# Fitting a nanobody to FliL

How can a binder grip a surface where acids, bases and oily side chains sit close together? This mostly helical site on the bacterial flagellar protein FliL poses that problem: covering its hydrocarbon also takes water away from polar groups, which then need new partners. All structures and outcomes here come from computation, and none has been measured.

Target sequence: MVNLARSGRILQTDMVFEGAHAETAESLKVIRPKVQHALILILSAETPESLQTLEGKEALAQRIRKALNALLKEDEKSGVKEVLFTNFIMQ

Starting nanobody: QVQLVESGGGLVRTGGSLRLSCAASGSLTSGLIFKWYRQAPGLQREWIATIYVSGRTRYASSVEGRFTGSRENEETVYLYLNNLEPEDTAVYYCEVVDLRTAESYWGQGTQVTVSS

Modelled complex:
């Protein structure tokens, strides 16, 4: 649960990280606190306006993928391939 | 200070084998991933293998089935090069990625030369 950019609006979202390889999950587990921290920072910086559109949600997924791959020292071909939202509720 | 030293390179005939080693030392934490690369003269550096924390290894298609990576311990890995061909001639490099610090370090490279 994340409060959007001083808006008073709250985002509840669930995500799945699709790795290019099974070993991506192993590496993400090693650095789980950094992953959680990065997600909090990225999500907290979003505004309700940016997330109301399909383009905004797609851009968020790409920013998250890029951030996770930076933590892993990988790219989408060798690290996190895709970020999928399985629940996205804005109140 | 982190030091990463490759060794085991040399001259072999076509069909021969070599074992490369990569040993890391210094101010490293846990959660180390080792990657092997090679660079032939005039070509770009090519990724060839990644040895993960668990010791599981993934390979580039160009070497799969012929090369085997293994993890001796947290700080040392090997790359077994089998059925070598002249196109495998290159400088082989090791990179260690410390996942906990998000830092990576490179060795000096070791020359592998395969004669016909």
């Amino acid at each position: 649960m994340v409060n959007l950019a001083r808006s008073g609006r709250i985002l509840q979202t669930d995500m799945v990280f699709e790795g290019a390889h099974a070993e991506t999950a192993e590496s993400l587990k090693v650095i789980r606190p950094k992953v959680q921290h990065a997600l909090i920072l990225i999500l907290s910086a979003e505004t309700p306006e940016s997330l109301q559109t399909l383009e905004g949600k797609e851009a968020l997924a790409q920013r998250i993928r890029k951030a996770l791959n930076a933590l892993l020292k990988e790219d989408e071909k060798s690290g996190v391939k895709e970020v999928l939202f399985t629940n996205f509720i804005m109140q | 200070q982190v030091q990463l030293v490759e060794s085991g390179g040399g001259l072999v005939r076509t069909g021969g084998s070599l074992r490369l080693s990569c040993a890391a030392s210094g101010s490293l934490t846990s959660g180390l991933i080792f990657k092997w690369y090679r660079q032939a003269p005039g070509l770009q550096r090519e990724w060839i293998a990644t040895i993960y924390v668990s010791g599981r290894t993934r390979y580039a298609s160009s070497v799969e089935g012929r090369f085997t990576g293994s993890r001796e311990n947290e700080e040392t890995v090997y790359l077994y090069l089998n059925n070598l061909e002249p196109e495998d001639t290159a400088v082989y490099y090791c990179e260690v990625v410390d996942l906990r610090t998000a830092e990576s370090y490179w060795g000096q490279g070791t020359q592998v030369t395969v004669s016909s």

Numbering runs sequentially along each chain and follows no antibody scheme. Swaps are always in the nanobody, whose binding loops are CDR1, CDR2 and CDR3. Each trial is built on and compared with the best design so far, called the reference.

## CDR3 and CDR2 against the helices

Q: In CDR3, A102 only brushes target L71 and K73. What does A102S do?

A: The modelled interaction gets stronger, and this becomes the reference. S102 rests against target L71 and hydrogen-bonds to its backbone and to target K34, while its own backbone bonds to target K73. A small hydroxyl probably reaches partners that a methyl group cannot use.

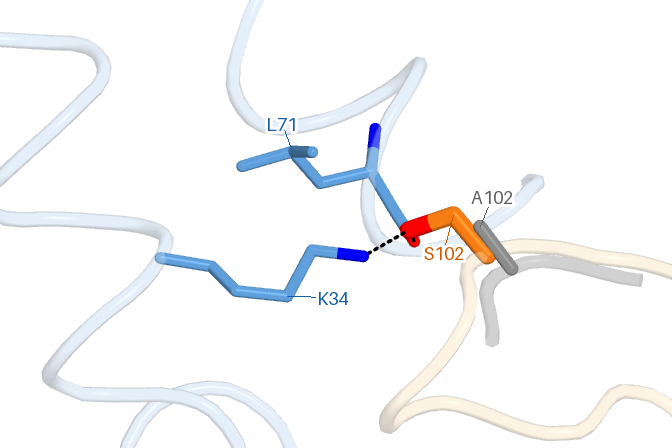
A102S beside target K34 and L71, with the old side chain gray, the new one orange and target residues blue. These views use one predicted model apiece and draw its polar contacts as dashes; only those that persist from model to model count as bonds in the text.

Q: In CDR2, Y52 and R56 both lie against target E23, with R56 forming a salt bridge. How do Y52E and R56M fare?

A: They bring a large predicted loss, and the nanobody cannot be placed reliably. Putting an acid beside target E23 while removing a positive charge may cause repulsion.

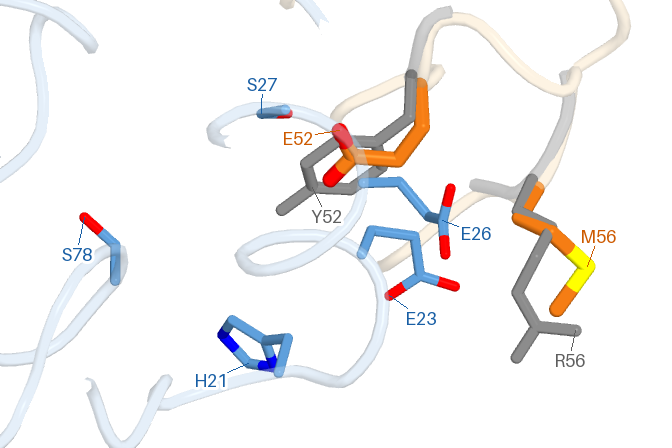
Y52E and R56M near target H21, E23, E26 and S27.

Q: Y52 and R56 contact target E23, while R58 hydrogen-bonds to target H21. What about Y52F, R56Y and R58K?

A: The design ranks far lower, with no dependable pose. Losing the salt bridge, the hydroxyl at 52 or arginine's reach at 58 could each matter.

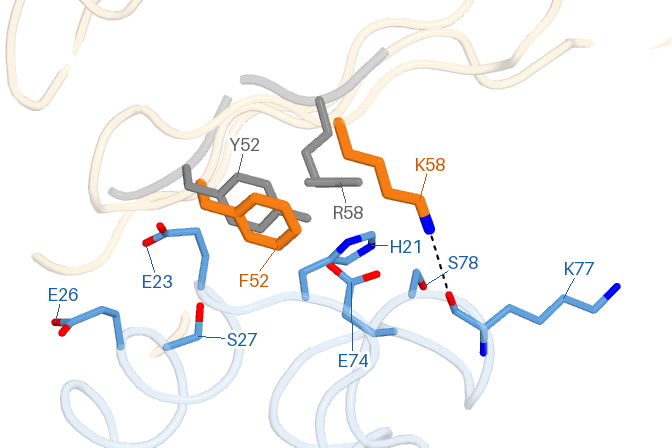
Y52F and R58K amid target residues including H21, E23 and E74.

Q: R56 pairs with target E23, while R100 in CDR3 touches target V30 and bonds to its backbone. What follows from R56N and R100W?

A: A predicted gain, and both swaps join the reference. N56 hydrogen-bonds to target E23. W100 spreads across target I31, P33 and K34 and keeps a backbone bond to K34, though S102 loses its bond to target K73. The broad ring plausibly suits this hydrocarbon patch, but neither swap is tested alone.

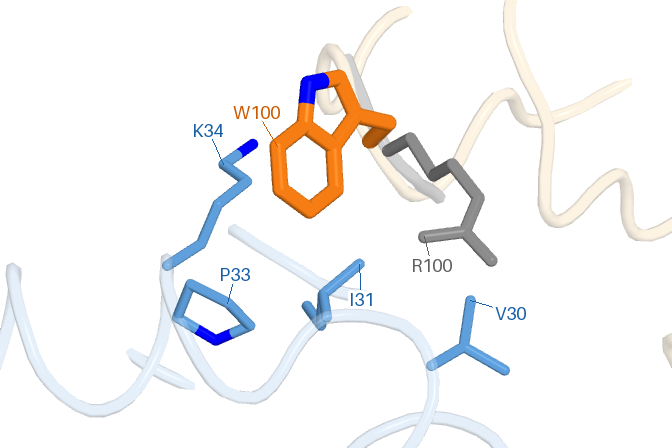
R100W beside target V30, I31, P33 and K34.

Q: Y52 leans on target E23, and S104 in CDR3 grazes target K73. What happens with Y52L and S104A?

A: The modelled interaction gets much weaker, and no trustworthy arrangement emerges. Leucine may be a poor substitute for a flat ring.

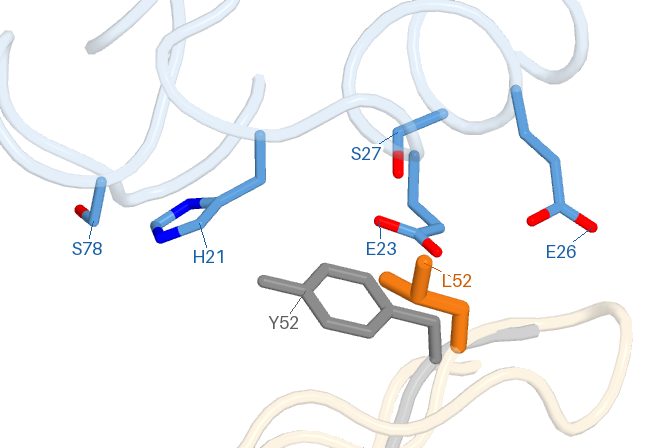
Y52L near target H21, E23, E26 and S27.

## CDR1 and the neighbouring loops

Q: I33 in CDR1 lightly touches target S27, and Y52 meets target E23. How do I33V and Y52W compare?

A: The pair ranks higher and is carried forward. V33 remains a marginal contact, while W52 covers both target H21 and E23, and R58 gives up its hydrogen bond to target H21. The larger ring is a likely contributor, although its effect is not isolated.

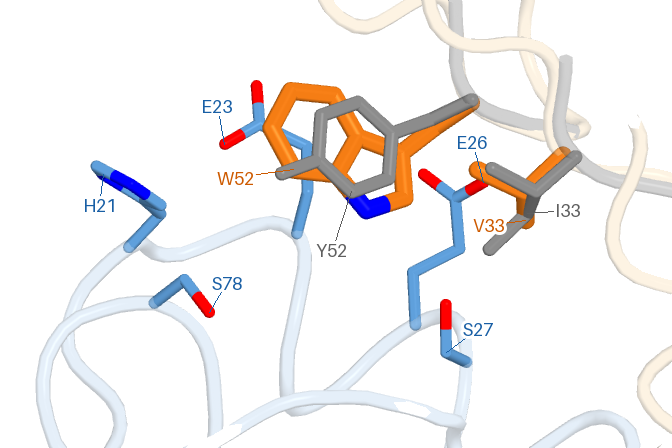
Y52W and I33V with target H21, E23, E26 and S27.

Q: In CDR1, G31 skims target V30, while K35 bonds to the backbone of target K73 and pairs with target E74. What do G31Y and K35R bring?

A: A predicted loss. R35 keeps both interactions and Y31 settles against target V30, but V53 and S54 lose their backbone bonds to target E26. The extra bulk may nudge CDR2 out of position.

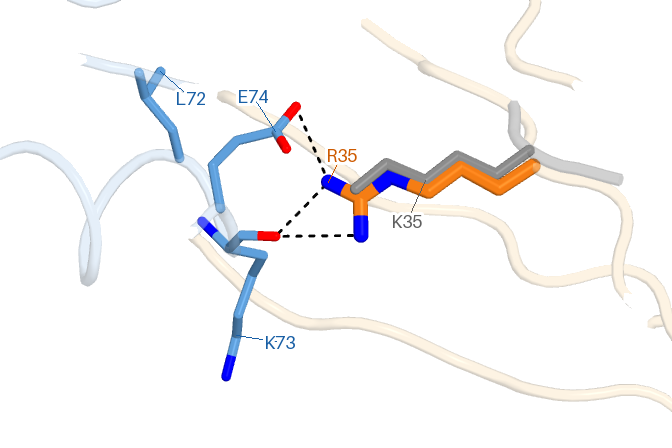
K35R beside target L72, K73 and E74.

Q: W52 covers target H21 and E23, while T101 and E103 in CDR3 just reach target K34 and K73, respectively. What about W52K, T101V and E103D?

A: This variant ranks far lower, and its placement is uncertain. Lysine might complement the nearby acids, but charge may not make up for the missing ring. The other swaps could also contribute.

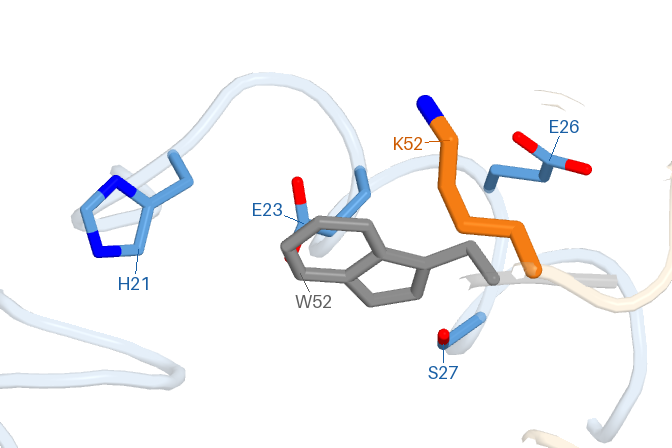
W52K near target H21, E23, E26 and S27.

## The edges of the interface

Q: T57 in CDR2 has no lasting contact with FliL. Does T57I matter?

A: The ranking is essentially unchanged, so the reference stays. I57 makes no steady contact either, which probably explains the tolerance.

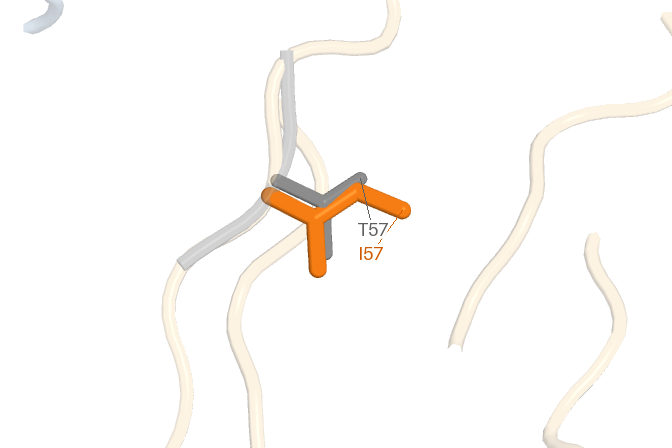
T57I, with no target residue close enough to draw.

Q: S104 grazes target K73. What does S104A do alone?

A: The modelled interaction holds about level, and the swap is not kept. A104 makes the same faint contact. This points to Y52L as the cause of the earlier paired loss, although the reference has since changed.

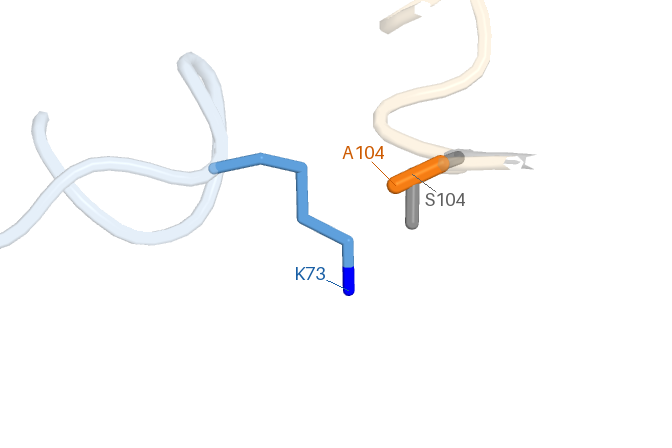
S104A beside target K73.

## Around the target's glutamates and lysines

Q: G31 skims target V30, while R58 lies against target H21 and forms a salt bridge with target E23. How do G31L and R58L fare?

A: The predicted loss is large, and no reliable pose remains. Leucine cannot replace the salt bridge, and bulk at binder position 31 may add strain.

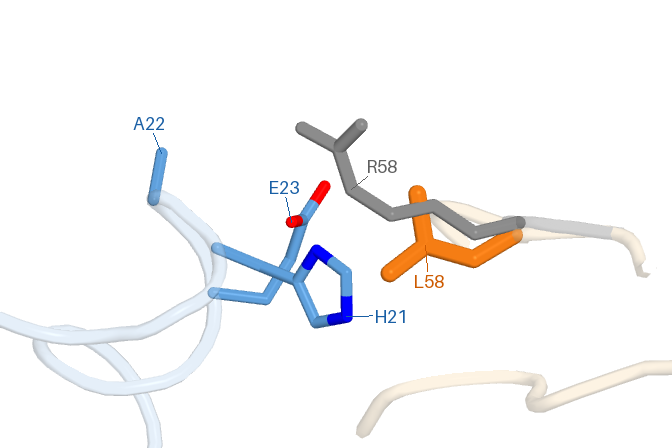
R58L, laid onto the earlier design's pose, near target H21, A22 and E23.

Q: W52 covers target H21 and E23, and S54 bonds to target E26 through both backbone and side chain. What follows from W52H and S54Q?

A: The modelled interaction gets much weaker. H52 finds hydrogen bonds to target E23 and S27, and R58 regains one to target H21, but Q54 loses steady contact. Bonds from binder K35, V53 and N56 also disappear, suggesting that the new contacts cannot repay a wider disruption.

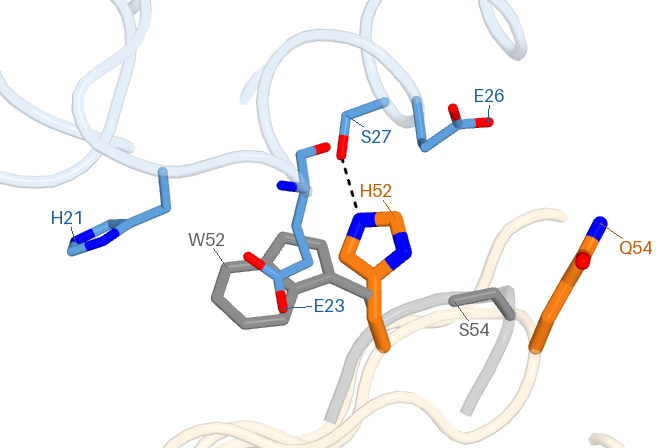
W52H and S54Q with target H21, E23, E26 and S27.

Q: S102 hydrogen-bonds to target K34 and the backbone of target L71. What does S102E do?

A: It ranks far lower. E102 gains a salt bridge to target K34 and a backbone bond to target K73, but the bond to target L71 is gone. Glutamate cannot donate to a backbone carbonyl, and its larger, charged side chain may be costly to bury.

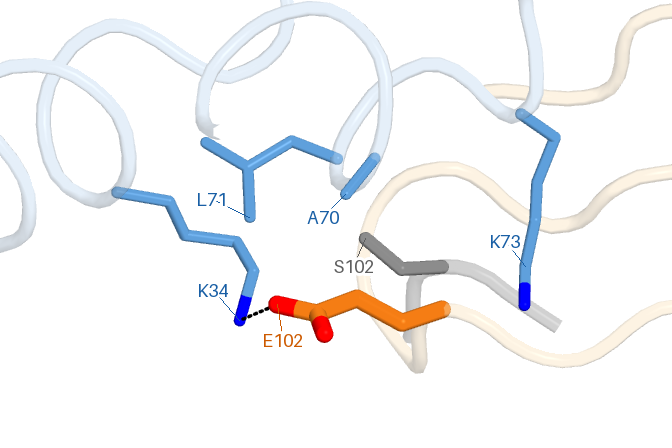
S102E among target K34, A70, L71 and K73.

Q: N56 hydrogen-bonds to target E23, and W100 spans target I31, P33 and K34. What about N56K and W100F?

A: The result is a predicted loss. K56 touches target E23 without bonding to it, and the F100 ring sits on target V30 and I31 instead of reaching P33. Either change could be responsible.

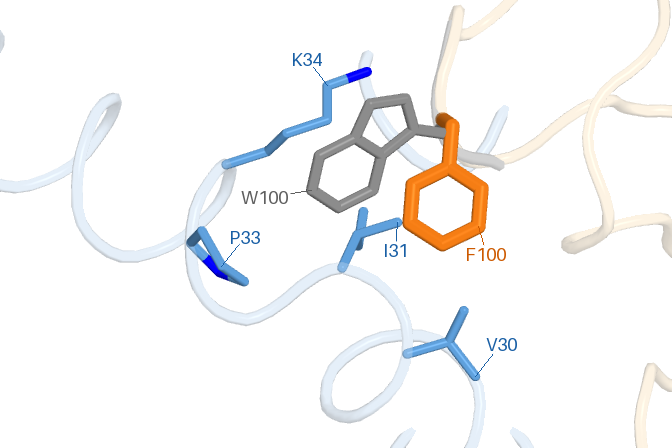
W100F beside target V30, I31, P33 and K34.

Q: S54 and N56 hydrogen-bond to target E26 and E23, respectively. How do S54R and N56T compare?

A: They rank lower. T56 preserves the contacts with target E23. R54 keeps its backbone bond to target E26, but the side-chain bond vanishes, as does the bond from V53. That makes position 54 the likelier cause.

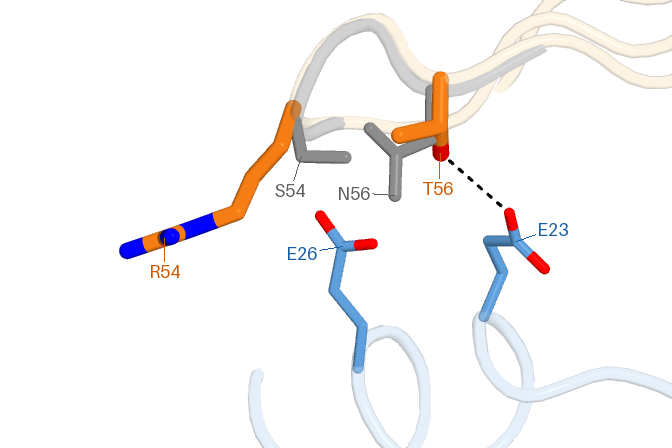
N56T and S54R with target E23 and E26.

Q: The V53 backbone bonds to target E26, S102 bonds to target K34 and L71, and S104 grazes target K73. What do V53A, S102T and S104A bring?

A: A large predicted loss. T102 lacks serine's side-chain bonds, binder positions 53 and 54 release target E26, and W100 leaves target I31. New contacts with target K73 and H21 apparently do not compensate. Threonine's extra methyl or the smaller residue at 53 may shift the fit.

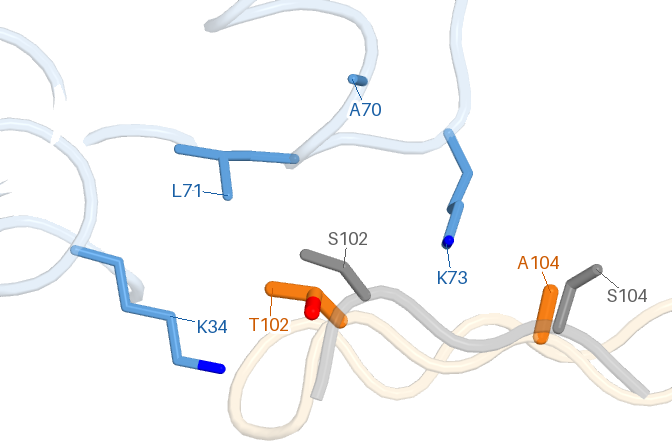
S102T and S104A near target K34, A70, L71 and K73.

## The loops around target V30

Q: L28 and S30 in CDR1 make no steady target contact, and T101 just reaches target K34. What happens with L28I, S30D and T101R?

A: The modelled interaction gets stronger, and all three enter the reference. I28 still lacks steady contact, while D30 and R101 only brush target V30 and K34. V53 now presses against target V30, and K35 loses its bond to target K73. These contacts do not clearly explain the gain.

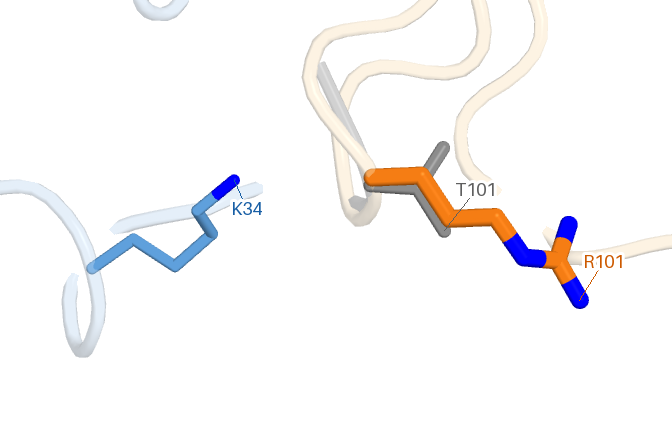
T101R beside target K34.

Q: G31 skims target V30, while R58 touches target H21 and pairs with target E23. How do G31S and R58N fare?

A: The design ranks far lower. S31 remains a faint contact, and N58 touches target H21 without the salt bridge. V53 and S54 lose their backbone bonds to target E26, and V53 leaves target V30. Either swap may have unseated CDR2.

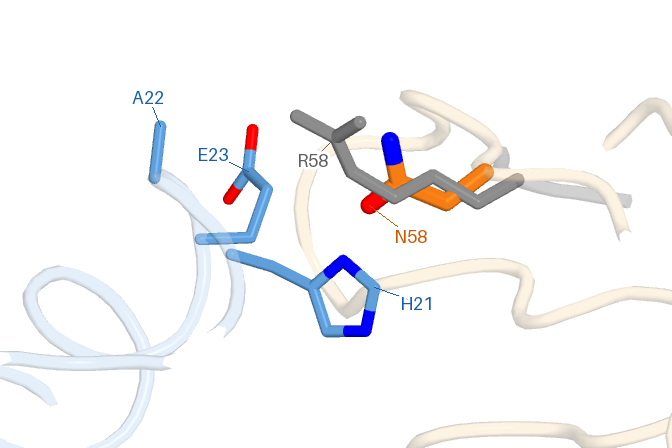
R58N near target H21, A22 and E23.

## What FliL asks of a binder

The best design carries L28I, S30D, I33V, Y52W, R56N, R100W, T101R and A102S. It ranks far above the start, and its interface is predicted with confidence.

Final sequence: QVQLVESGGGLVRTGGSLRLSCAASGSITDGLVFKWYRQAPGLQREWIATIWVSGNTRYASSVEGRFTGSRENEETVYLYLNNLEPEDTAVYYCEVVDLWRSESYWGQGTQVTVSS

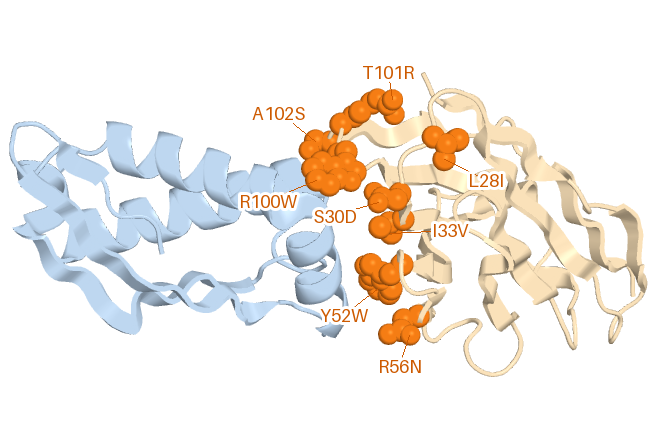
The final complex, with FliL pale blue, the nanobody pale orange and side chains that differ from the start as orange spheres.

In CDR2, the predictions favor a large aromatic at 52 over target H21 and E23, supported by hydrogen-bonding N56 and salt-bridging R58. Binder V53 and S54 hold target E26 through their backbones and the serine hydroxyl.

In CDR3, they favor hydrophobic L99 and W100 over the patch around target V30, I31 and P33, and a small hydroxyl at 102 between target K34 and L71. In CDR1, K35 supplies a positive partner for target E74. The case for serine at 102 is the clearest, because most other preferences rest on combined swaps.

The predictions argue against giving up the large ring at 52, replacing R58, or enlarging binder positions 31, 54 and 102. An opposite charge alone is not enough: the favored side chains fit the available space and leave the hydrogen bonds to target E26 and L71 intact.